# Nanobody substitutions against an NADPH-dependent FMN reductase

The target was an NADPH-dependent FMN reductase from the Terrabacteria group, and the sequence used may represent one domain of the protein.

Target sequence: MGLYRPQATGKEHPVAEVVTLAGSLSARSRSTAVLGYVREQLAARDVAVRHIALQGLPAEDVLYARADATPIRDAIRQIELADALVVATPIYKAAYSGALKAFLDLLPQRILERKVVLPIATGGSPHHLLAIDYALKPVLSALGAQHVLSGVYLLDAHIQLGEDGRADFEPLSLARLDASLDALAAALPLARAALA

The site combined a helical face bearing Tyr37, Glu40, Gln41, Ala43 and Ala44 with the loop residue Asp46, the N-terminal loop and nearby strands, including Arg166 and Ala167. The binder was a nanobody (VHH) of 124 residues, numbered sequentially along the chain.

Starting design: QVQLVESGGGLVQAGGSLRLSCAASRRIFEGNVMAWFRQAPGKEREFVAKITAYYGVTTYGDSVKGRFTISRDNAEYLVYLQMDSLKPEDTAVYYCAAVKAGRVTVSTESSYYWGQGTQVTVSS

This is the structural model for those sequences.
């Protein structure tokens, strides 16, 4: 059993584990800030969370496809062990970021086969709300994903970046994000036996 | 080196109130979920409350929900537990805890930094 969450009765229970993946290379990224909120909401629901930021990976390892480099192997291992992946990306040129694609190209085939996937995108135009469906979900499917949630597209204007890792959200956008997190939590394998 | 220090415990009559404080080092406190646990004699350690770092999302154990309130002061690296409507069953050593950052592989006590504990005794 690799996960434990204290309970009111003191009994140990298997804990779902989620990896959040930030697809932006920007130091002040709205899509990355959304994942800060996501991580806290999942932690409050007693979900174990690990975070991978592409900005924190060596750029040459990603761009030159050095899948065996230690930082890349570690990131892949975290995704392999997780029950779910929450991937957030800015929309650039009507699609997910090129850095995200370069990293996804390094992942083993079928790595997402047994996972729940929640895609999140941020962008400046409401006309790009389908970028998740038409650009990102096909790549997730190629990685074996069979349980991909509808996802959330958030307008940049509805996300005000603060200091110290906090963002303020427009209430209706926040409600949509919260509903997506409820759907994720409901899809997690709460009773799944821990792998050895 | 002690990195979490609880205070405010003591003896209180049933129905009364008590406020616990926990001082933490910056390194243990910043960015981490903070929590309170308690352990009564002869019983397993029980989750009481937790609070997240930036958005302040709180979660409570069923036995204390509605009576206890966790809060945090990020500027002073303090965590509080306001305990109201105390019952004799709340008698325990109360521990401040911080969830270890980074890769989360939860095991029993190794997943947390722990304080020394403070005794709360509720007399009938």
């Amino acid at each position: 059993m690799g996960l434990y969450r204290p309970q009111a009765t003191g009994k140990e229970h298997p804990v779902a584990e989620v990896v959040t993946l930030a697809g932006s290379l920007s130091a002040r990224s709205r899509s990355t800030a959304v994942l800060g909120y996501v991580r806290e909401q999942l932690a409050a629901r007693d979900v174990a969370v690990r975070h991978i930021a592409l900005q924190g990976l060596p750029a040459e390892d990603v761009l030159y496809a050095r899948a065996d480099a230690t930082p890349i192997r570690d990131a892949i291992r975290q995704i392999e062990l997780a029950d779910a992946l929450v991937v957030a990306t800015p929309i650039y040129k009507a699609a997910y970021s090129g850095a995200l694609k370069a990293f996804l190209d390094l992942l083993p085939q079928r790595i997402l086969e047994r996972k729940v996937v929640l895609p999140i995108a941020t962008g400046g135009s409401p006309h790009h709300l389908l970028a998740i469906d038409y650009a990102l979900k096909p790549v997730l499917s190629a990685l074996g994903a069979q349980h991909v949630l509808s996802g959330v597209y958030l307008l940049d204007a509805h996300i005000q970046l603060g200091e110290d890792g906090r963002a303020d959200f427009e209430p209706l956008s926040l409600a949509r994000l919260d509903a997506s997190l409820d759907a994720l939590a409901a899809a997690l394998p709460l009773a799944r036996a821990a792998l050895a | 080196q002690v990195q979490l220090v609880e205070s405010g415990g003591g003896l209180v009559q049933a129905g009364g109130s008590l406020r616990l404080s926990c001082a933490a080092s910056r390194r243990i406190f910043e960015g981490n979920v903070m929590a309170w646990f308690r352990q009564a004699p002869g019983k397993e350690r029980e989750f009481v409350a937790k609070i997240t770092a930036y958005y302040g999302v709180t979660t409570y154990g069923d036995s204390v929900k509605g009576r206890f309130t966790i809060s945090r002061d990020n500027a002073e690296y303090l965590v509080y537990l306001q305990m109201d409507s105390l019952k004799p069953e709340d008698t325990a050593v109360y521990y401040c805890a911080a969830v270890k950052a980074g890769r989360v592989t939860v095991s029993t006590e190794s997943s947390y930094y722990w304080g020394q504990g403070t005794q709360v005794t509720v007399s009938s």

All complexes described here were modeled, and all binding outcomes were predictions rather than measurements.

At the start, the binder's second complementarity-determining loop (CDR2) lay against the helix. Its residues 52 to 55 gathered around target Glu40, while Lys50, Val57 and Thr59 met target Ala44. Each candidate was made from the running best and compared with it, and all substitutions were in the binder.

## Candidate 1: p.Ala53Pro and p.Val57Ile

The CDR2 pair p.Ala53Pro and p.Val57Ile ranked better than the starting design. Binder Ala53 had formed a backbone hydrogen bond to target Glu40. Proline, which has no amide hydrogen to donate, packed against that residue instead. Binder Val57 had touched only target Ala44, whereas isoleucine, one carbon larger, also reached Glu40 and Gln41 in a shifted pose.

Fuller coverage of the helix was a plausible benefit, although this comparison alone could not divide the credit. Both substitutions were carried forward in the new running best.

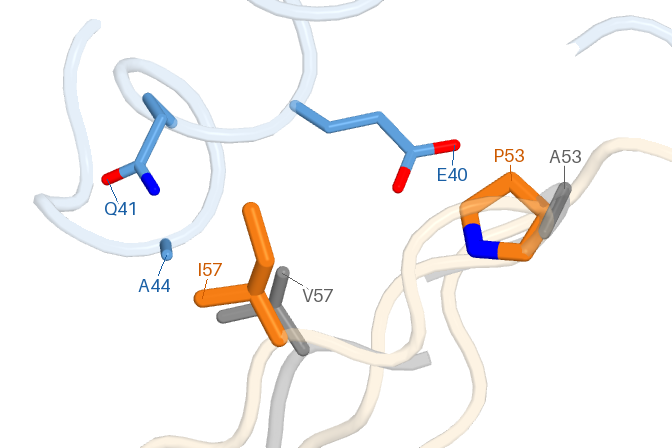
The p.Ala53Pro and p.Val57Ile substitutions beside target Glu40, Gln41 and Ala44, with old side chains in gray, new ones in orange and target residues in blue. In every panel, a dashed line is a polar contact in that particular model; the text follows the consensus of the predictions, so the two can differ.

## Candidate 2: p.Thr52Val

With p.Thr52Val in CDR2, predicted binding was reduced. Binder Thr52 had both packed against target Glu40 and hydrogen-bonded to it. Valine has nearly the same shape but carries a methyl in place of the hydroxyl, so it packed against target Glu40 and Ala44 without forming the bond.

As the pose shifted, binder Tyr54 gained packing on Glu40 and binder Ile57 lost it. The added nonpolar contact apparently did not compensate for depriving the carboxylate of a partner, and Thr52 was retained.

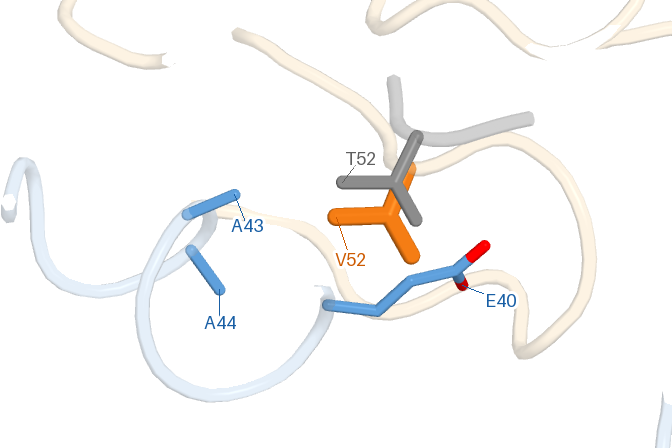
The p.Thr52Val substitution with target Glu40, Ala43 and Ala44.

## Candidate 3: p.Tyr55Phe and p.Ile57Trp

Combining p.Tyr55Phe and p.Ile57Trp in CDR2 was predicted to be strongly deleterious. Binder Tyr55 had packed against target Tyr37, Glu40 and Arg166, hydrogen-bonded to the backbone of Ala167, and used its own backbone to bond to Glu40. The candidate could not be placed on the target with confidence, so its contacts were unknown.

Phenylalanine lacks the tyrosine hydroxyl, and tryptophan might have crowded the helix where isoleucine had fitted. Either change could have been responsible, and neither was kept.

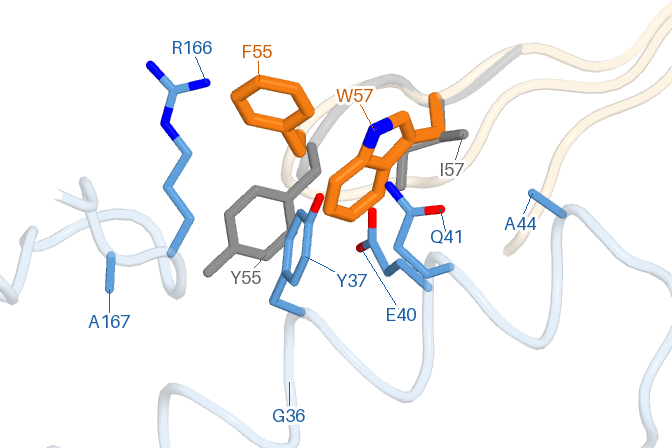
The p.Tyr55Phe and p.Ile57Trp variant laid onto the earlier pose, near target Tyr37, Glu40, Gln41, Ala44, Arg166 and Ala167.

## Candidate 4: p.Val106Leu

The CDR3 substitution p.Val106Leu left predicted binding essentially unchanged. Neither valine nor leucine made a steady contact with the target, so the extra carbon apparently had nothing to pack against. The pose shifted and binder Tyr54 gained a backbone hydrogen bond to target Arg166, but this brought no clear advantage. The running best kept Val106.

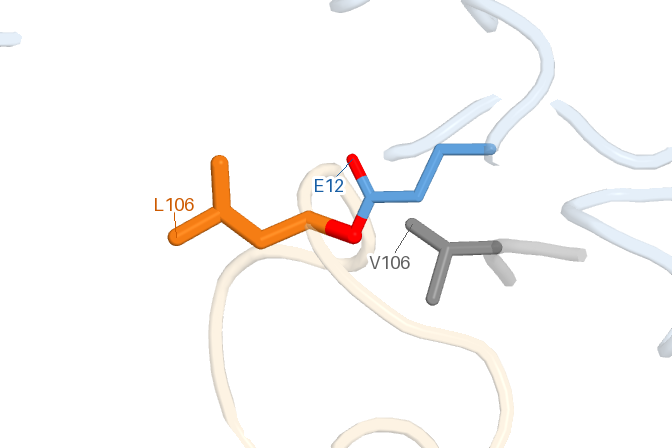
The p.Val106Leu substitution near target Glu12, with the old binder laid onto the new pose.

## Candidate 5: p.Tyr112Asn

Also in CDR3, p.Tyr112Asn was predicted to be neutral. Exchanging an aromatic ring for a small amide is a substantial chemical change, but neither side chain engaged the target consistently, which probably explained the tolerance. The pose moved, and the substitution was not adopted.

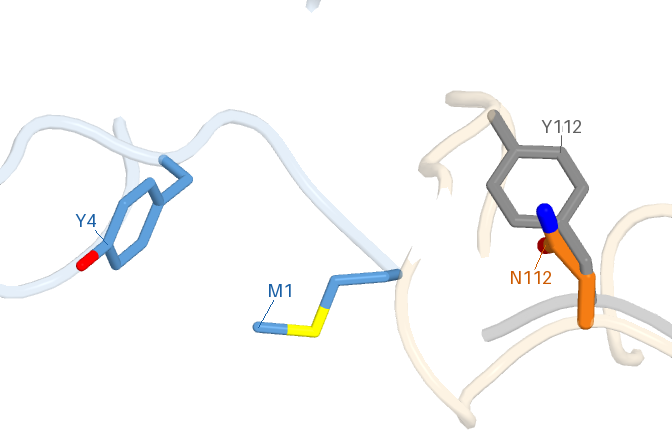
The p.Tyr112Asn substitution with target Met1 and Tyr4.

## Candidate 6: p.Tyr54Ile and p.Ile57Ala

The candidate carrying p.Tyr54Ile and p.Ile57Ala in CDR2 came out far behind in the prediction. In a shifted pose, binder Ile54 preserved the backbone hydrogen bond to target Glu40, added a backbone bond to Arg166, and packed against Glu40, Gly165 and Arg166. Binder Ala57, however, only grazed target Ala44, where isoleucine had spanned Glu40, Gln41 and Ala44.

Lost helix packing was a reasonable explanation, although a cost of removing the Tyr54 ring could not be excluded. New contacts at one position evidently did not guarantee a better design, and the pair was discarded.

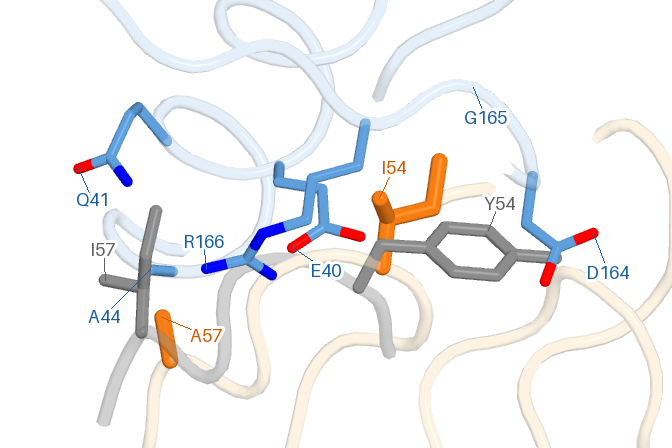
The p.Tyr54Ile and p.Ile57Ala substitutions with target Glu40, Gln41, Ala44, Asp164, Gly165 and Arg166.

## Candidate 7: p.Pro53Thr and p.Thr105Val

Together, p.Pro53Thr in CDR2 and p.Thr105Val in CDR3 ranked worse. Binder Thr53 traded proline's packing on target Glu40 for a backbone hydrogen bond to it. Binder Thr105 had brushed target Val15, while its replacement made no steady contact. The pose shifted, and binder Tyr54 gained a backbone bond to target Arg166.

These modest changes did not clearly explain the decline or assign it to either substitution. The running best was unchanged.

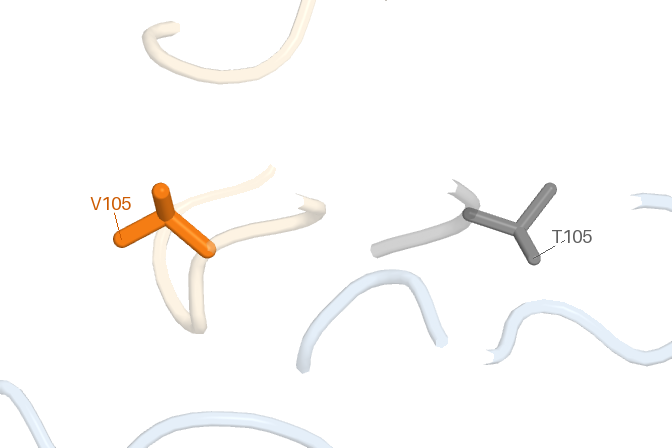
The p.Thr105Val substitution, with the old binder laid onto the new pose and no target residue close enough to be drawn.

## Candidate 8: p.Thr52Tyr

Predicted binding was greatly reduced by p.Thr52Tyr in CDR2. The hydrogen bond and packing between binder Thr52 and target Glu40 gave way to a model with no reliable binding orientation. Tyrosine also has a hydroxyl, but holds it much farther from the backbone on a bulky ring. Together with the valine result, this suggested that the position needed a donor on a compact side chain. Threonine stayed.

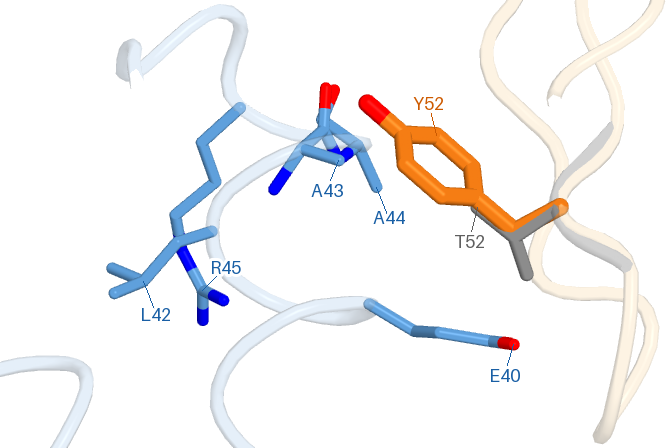
The p.Thr52Tyr variant laid onto the earlier pose, beside target Glu40, Leu42, Ala43, Ala44 and Arg45.

## Candidate 9: p.Tyr55Ser

On its own, p.Tyr55Ser in CDR2 ranked far worse. No trustworthy complex emerged. Serine retained a hydroxyl but lacked the ring that had packed against target Tyr37, Glu40 and Arg166, and it was probably too short to reach the Ala167 backbone. This single substitution showed that the predicted interface depended heavily on binder Tyr55, which was retained.

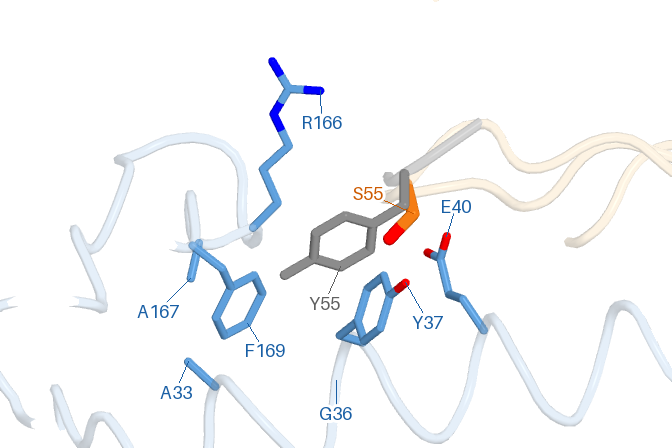
The p.Tyr55Ser variant laid onto the earlier pose, with target residues including Tyr37, Glu40, Arg166 and Ala167.

## Candidate 10: p.Thr52Ala

The prediction placed p.Thr52Ala, in CDR2, far behind the running best. Alanine removed both the hydroxyl that had bonded to target Glu40 and part of the bulk that had packed against it, and the binder's placement became uncertain. Because valine had been less damaging, threonine's shape and its hydrogen bond both appeared to contribute. The substitution was rejected.

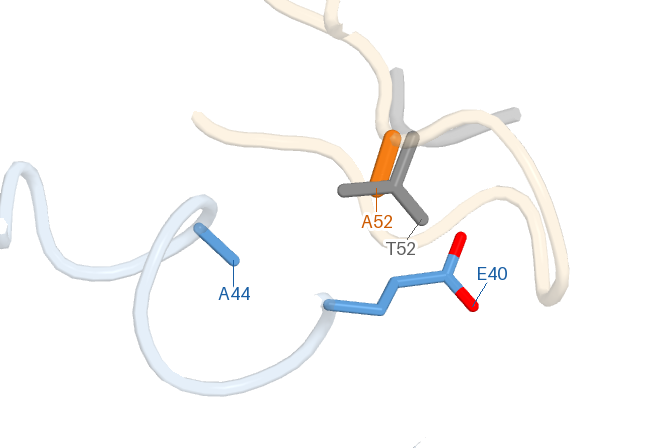
The p.Thr52Ala substitution with target Glu40 and Ala44.

## Candidate 11: p.Pro53Ala

The CDR2 reversion p.Pro53Ala ranked about level with the running best. With a shift in pose, binder Ala53 recovered its backbone hydrogen bond to target Glu40 in place of proline's packing, apparently an even exchange.

This candidate differed from the starting design only by Ile57, so the result pointed to p.Val57Ile as the main source of the gain in candidate 1. Pro53 nevertheless remained in the running best.

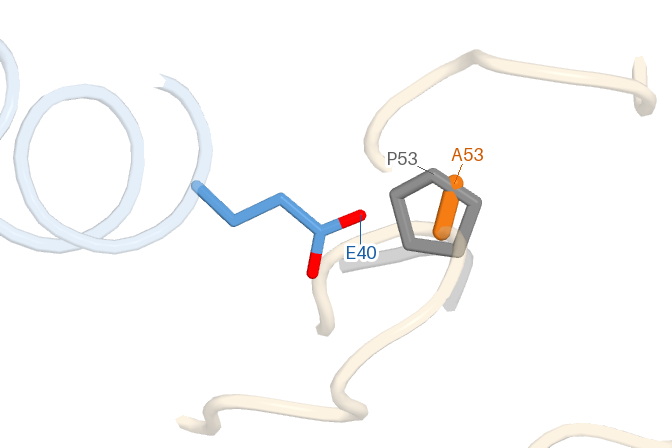
The p.Pro53Ala substitution beside target Glu40.

## Candidate 12: p.Ser107Arg

Predicted binding was improved by p.Ser107Arg in CDR3. Binder Ser107 had made only glancing contact with target His13. Arginine formed a backbone-to-backbone hydrogen bond with His13, packed against target His13, Val15 and Asp46, and made a salt bridge with Asp46. Its long aliphatic stem and positive tip seemed well suited to a patch offering both packing surface and a carboxylate.

The pose shifted, bringing in the binder's framework. Binder Glu44 packed against target Lys11, and binder Arg45 formed a backbone-to-backbone bond with target Gly10. In CDR2, Tyr54 gained packing on target Glu40. The benefit therefore probably extended beyond the salt bridge, and this candidate became the running best.

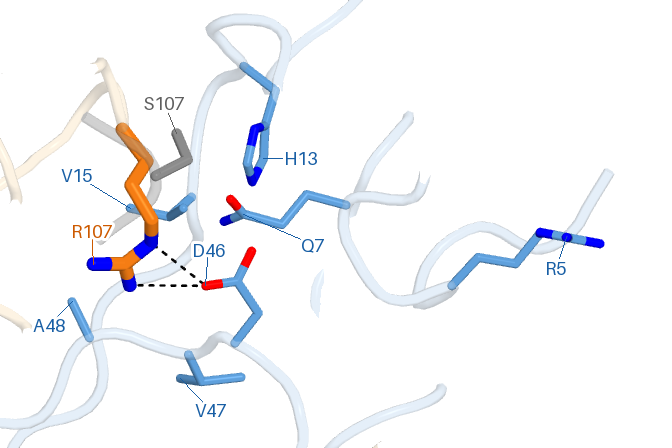
The p.Ser107Arg substitution with target residues including His13, Val15 and Asp46.

## Candidate 13: p.Pro53Ile

In CDR2, p.Pro53Ile was predicted to be deleterious. Binder Ile53 made a backbone hydrogen bond to target Glu40 in place of proline's packing, and the framework bond from binder Arg45 to target Gly10 disappeared.

Alanine had made the same local exchange without penalty, so that exchange was an unlikely cause. A larger, β-branched side chain may have fitted the loop poorly, an inference also compatible with the candidate containing Thr53. Proline was kept.

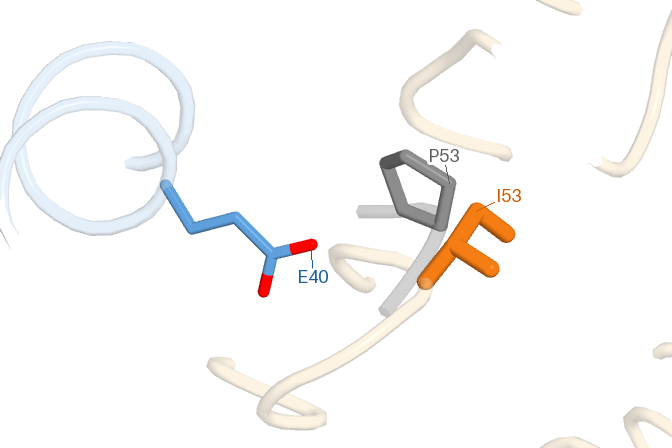
The p.Pro53Ile substitution beside target Glu40.

## Candidate 14: p.Pro53Lys and p.Ile57Phe

With p.Pro53Lys and p.Ile57Phe in CDR2, the design ranked far worse. Binder Lys53 no longer packed on target Glu40. It made a backbone hydrogen bond to target Asp168 and lay near the like charge of Arg166. Binder Phe57 left the helix and packed against target Gln160 and the stretch from Asp168 to Pro171.

The displaced binder also lost its framework contacts with target Gly10 and Lys11, along with the bond from its Lys50 to the backbone of target Ala44. Charge repulsion, excess bulk or both might have contributed. Neither substitution was carried forward.

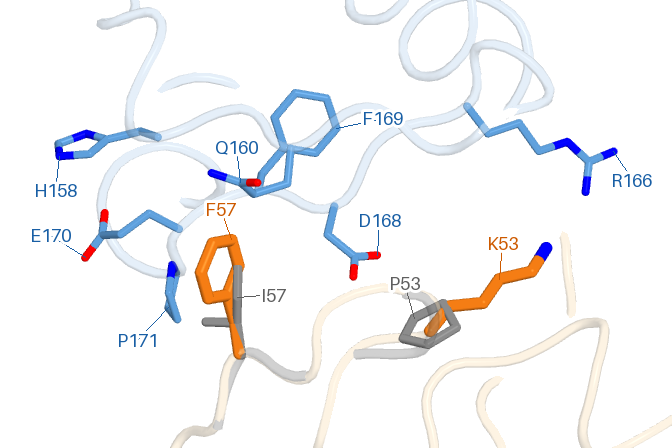
The p.Pro53Lys and p.Ile57Phe substitutions near target Gln160, Arg166 and Asp168 to Pro171, with the old binder laid onto the new pose.

## Candidate 15: p.Lys50Ile

The CDR2 substitution p.Lys50Ile came out behind in the prediction. Binder Lys50 had packed on target Ala44 and hydrogen-bonded to the backbone of Ala43 and Ala44. Isoleucine preserved only the packing. Exposed carbonyls at the end of a helix are natural partners for an ammonium group, which a hydrocarbon cannot replace.

The pose shifted, the framework contacts with target Gly10 and Lys11 were lost, and binder Thr52 no longer packed on Ala44. Lysine thus seemed to help position the whole binder, and it was retained.

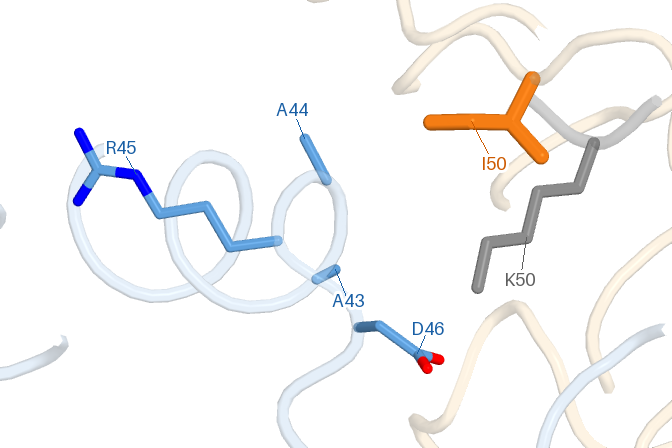
The p.Lys50Ile substitution with target Ala43, Ala44, Arg45 and Asp46.

## Candidate 16: p.Tyr55Arg and p.Arg103Gly

Pairing p.Tyr55Arg in CDR2 with p.Arg103Gly in CDR3 sharply reduced predicted binding. The model gave no dependable arrangement of the two proteins. Arginine at binder position 55 replaced the well-packed ring and would have brought a positive charge near target Arg166. Glycine removed a side chain that had packed against target Glu17 and Leu81 and formed a salt bridge with Glu17.

The known sensitivity of position 55 might have been enough to explain the result, so the contribution of binder Arg103 remained unresolved. The pair was not kept.

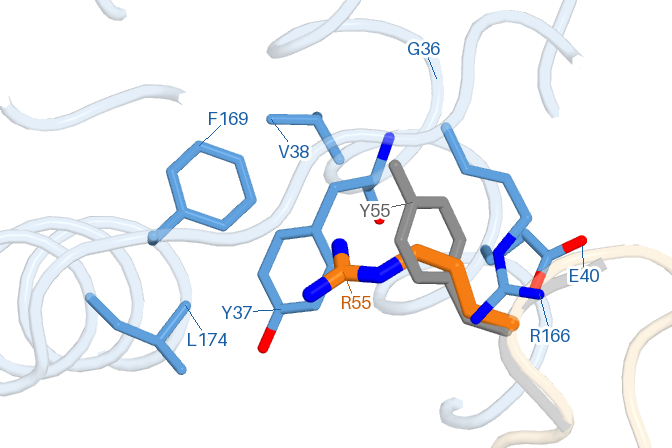
The p.Tyr55Arg variant laid onto the earlier pose, with target residues including Tyr37, Glu40 and Arg166.

## The overall best: p.Ala53Pro, p.Val57Ile and p.Ser107Arg

Candidate 12 was the overall best. It ranked far better than the starting design, and its interface was modeled with confidence.

Final design: QVQLVESGGGLVQAGGSLRLSCAASRRIFEGNVMAWFRQAPGKEREFVAKITPYYGITTYGDSVKGRFTISRDNAEYLVYLQMDSLKPEDTAVYYCAAVKAGRVTVRTESSYYWGQGTQVTVSS

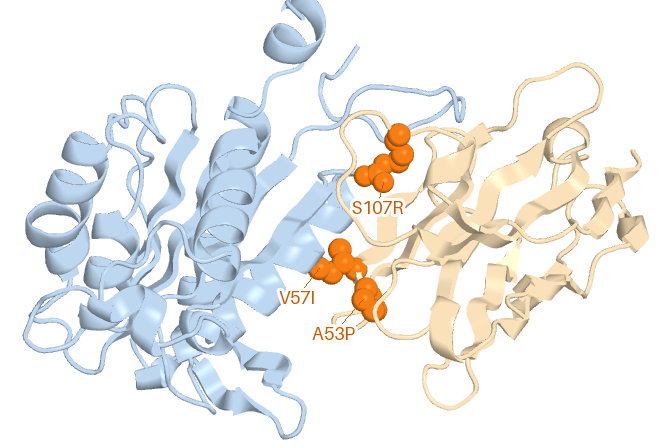
The whole final complex, with the target in pale blue, the binder in pale orange and the side chains that differ from the start as orange spheres.

## What the predictions favored at this site

The core of the predicted interface was CDR2 on the target helix. The predictions favored threonine at binder position 52, compact and able to hydrogen-bond to target Glu40, and tyrosine at 55, packing among target Tyr37, Glu40 and Arg166 while reaching the Ala167 backbone. They also favored lysine at 50 to bond to the backbone of target Ala43 and Ala44, a medium aliphatic isoleucine at 57 to cover the helix, and a small residue, proline or alanine, at 53.

Beyond the helix, they favored a long, positive arginine at binder position 107, against target His13, Val15 and Asp46. The final model also paired binder Arg103 with target Glu17, Glu44 with target Lys11, and Asp62 with target Arg5, although none of these salt bridges was tested alone. Binder positions 106 and 112 tolerated the changes tried, but those tests preceded Arg107, and both positions touched the target in the final model.

The changes to avoid, according to the predictions, were removing the polar groups at binder positions 50 and 52, enlarging or shrinking residue 52, replacing Tyr55, and placing a bulky branched residue at 53. Alanine or an aromatic residue at 57 also appeared unfavorable, although each was tested only alongside another substitution.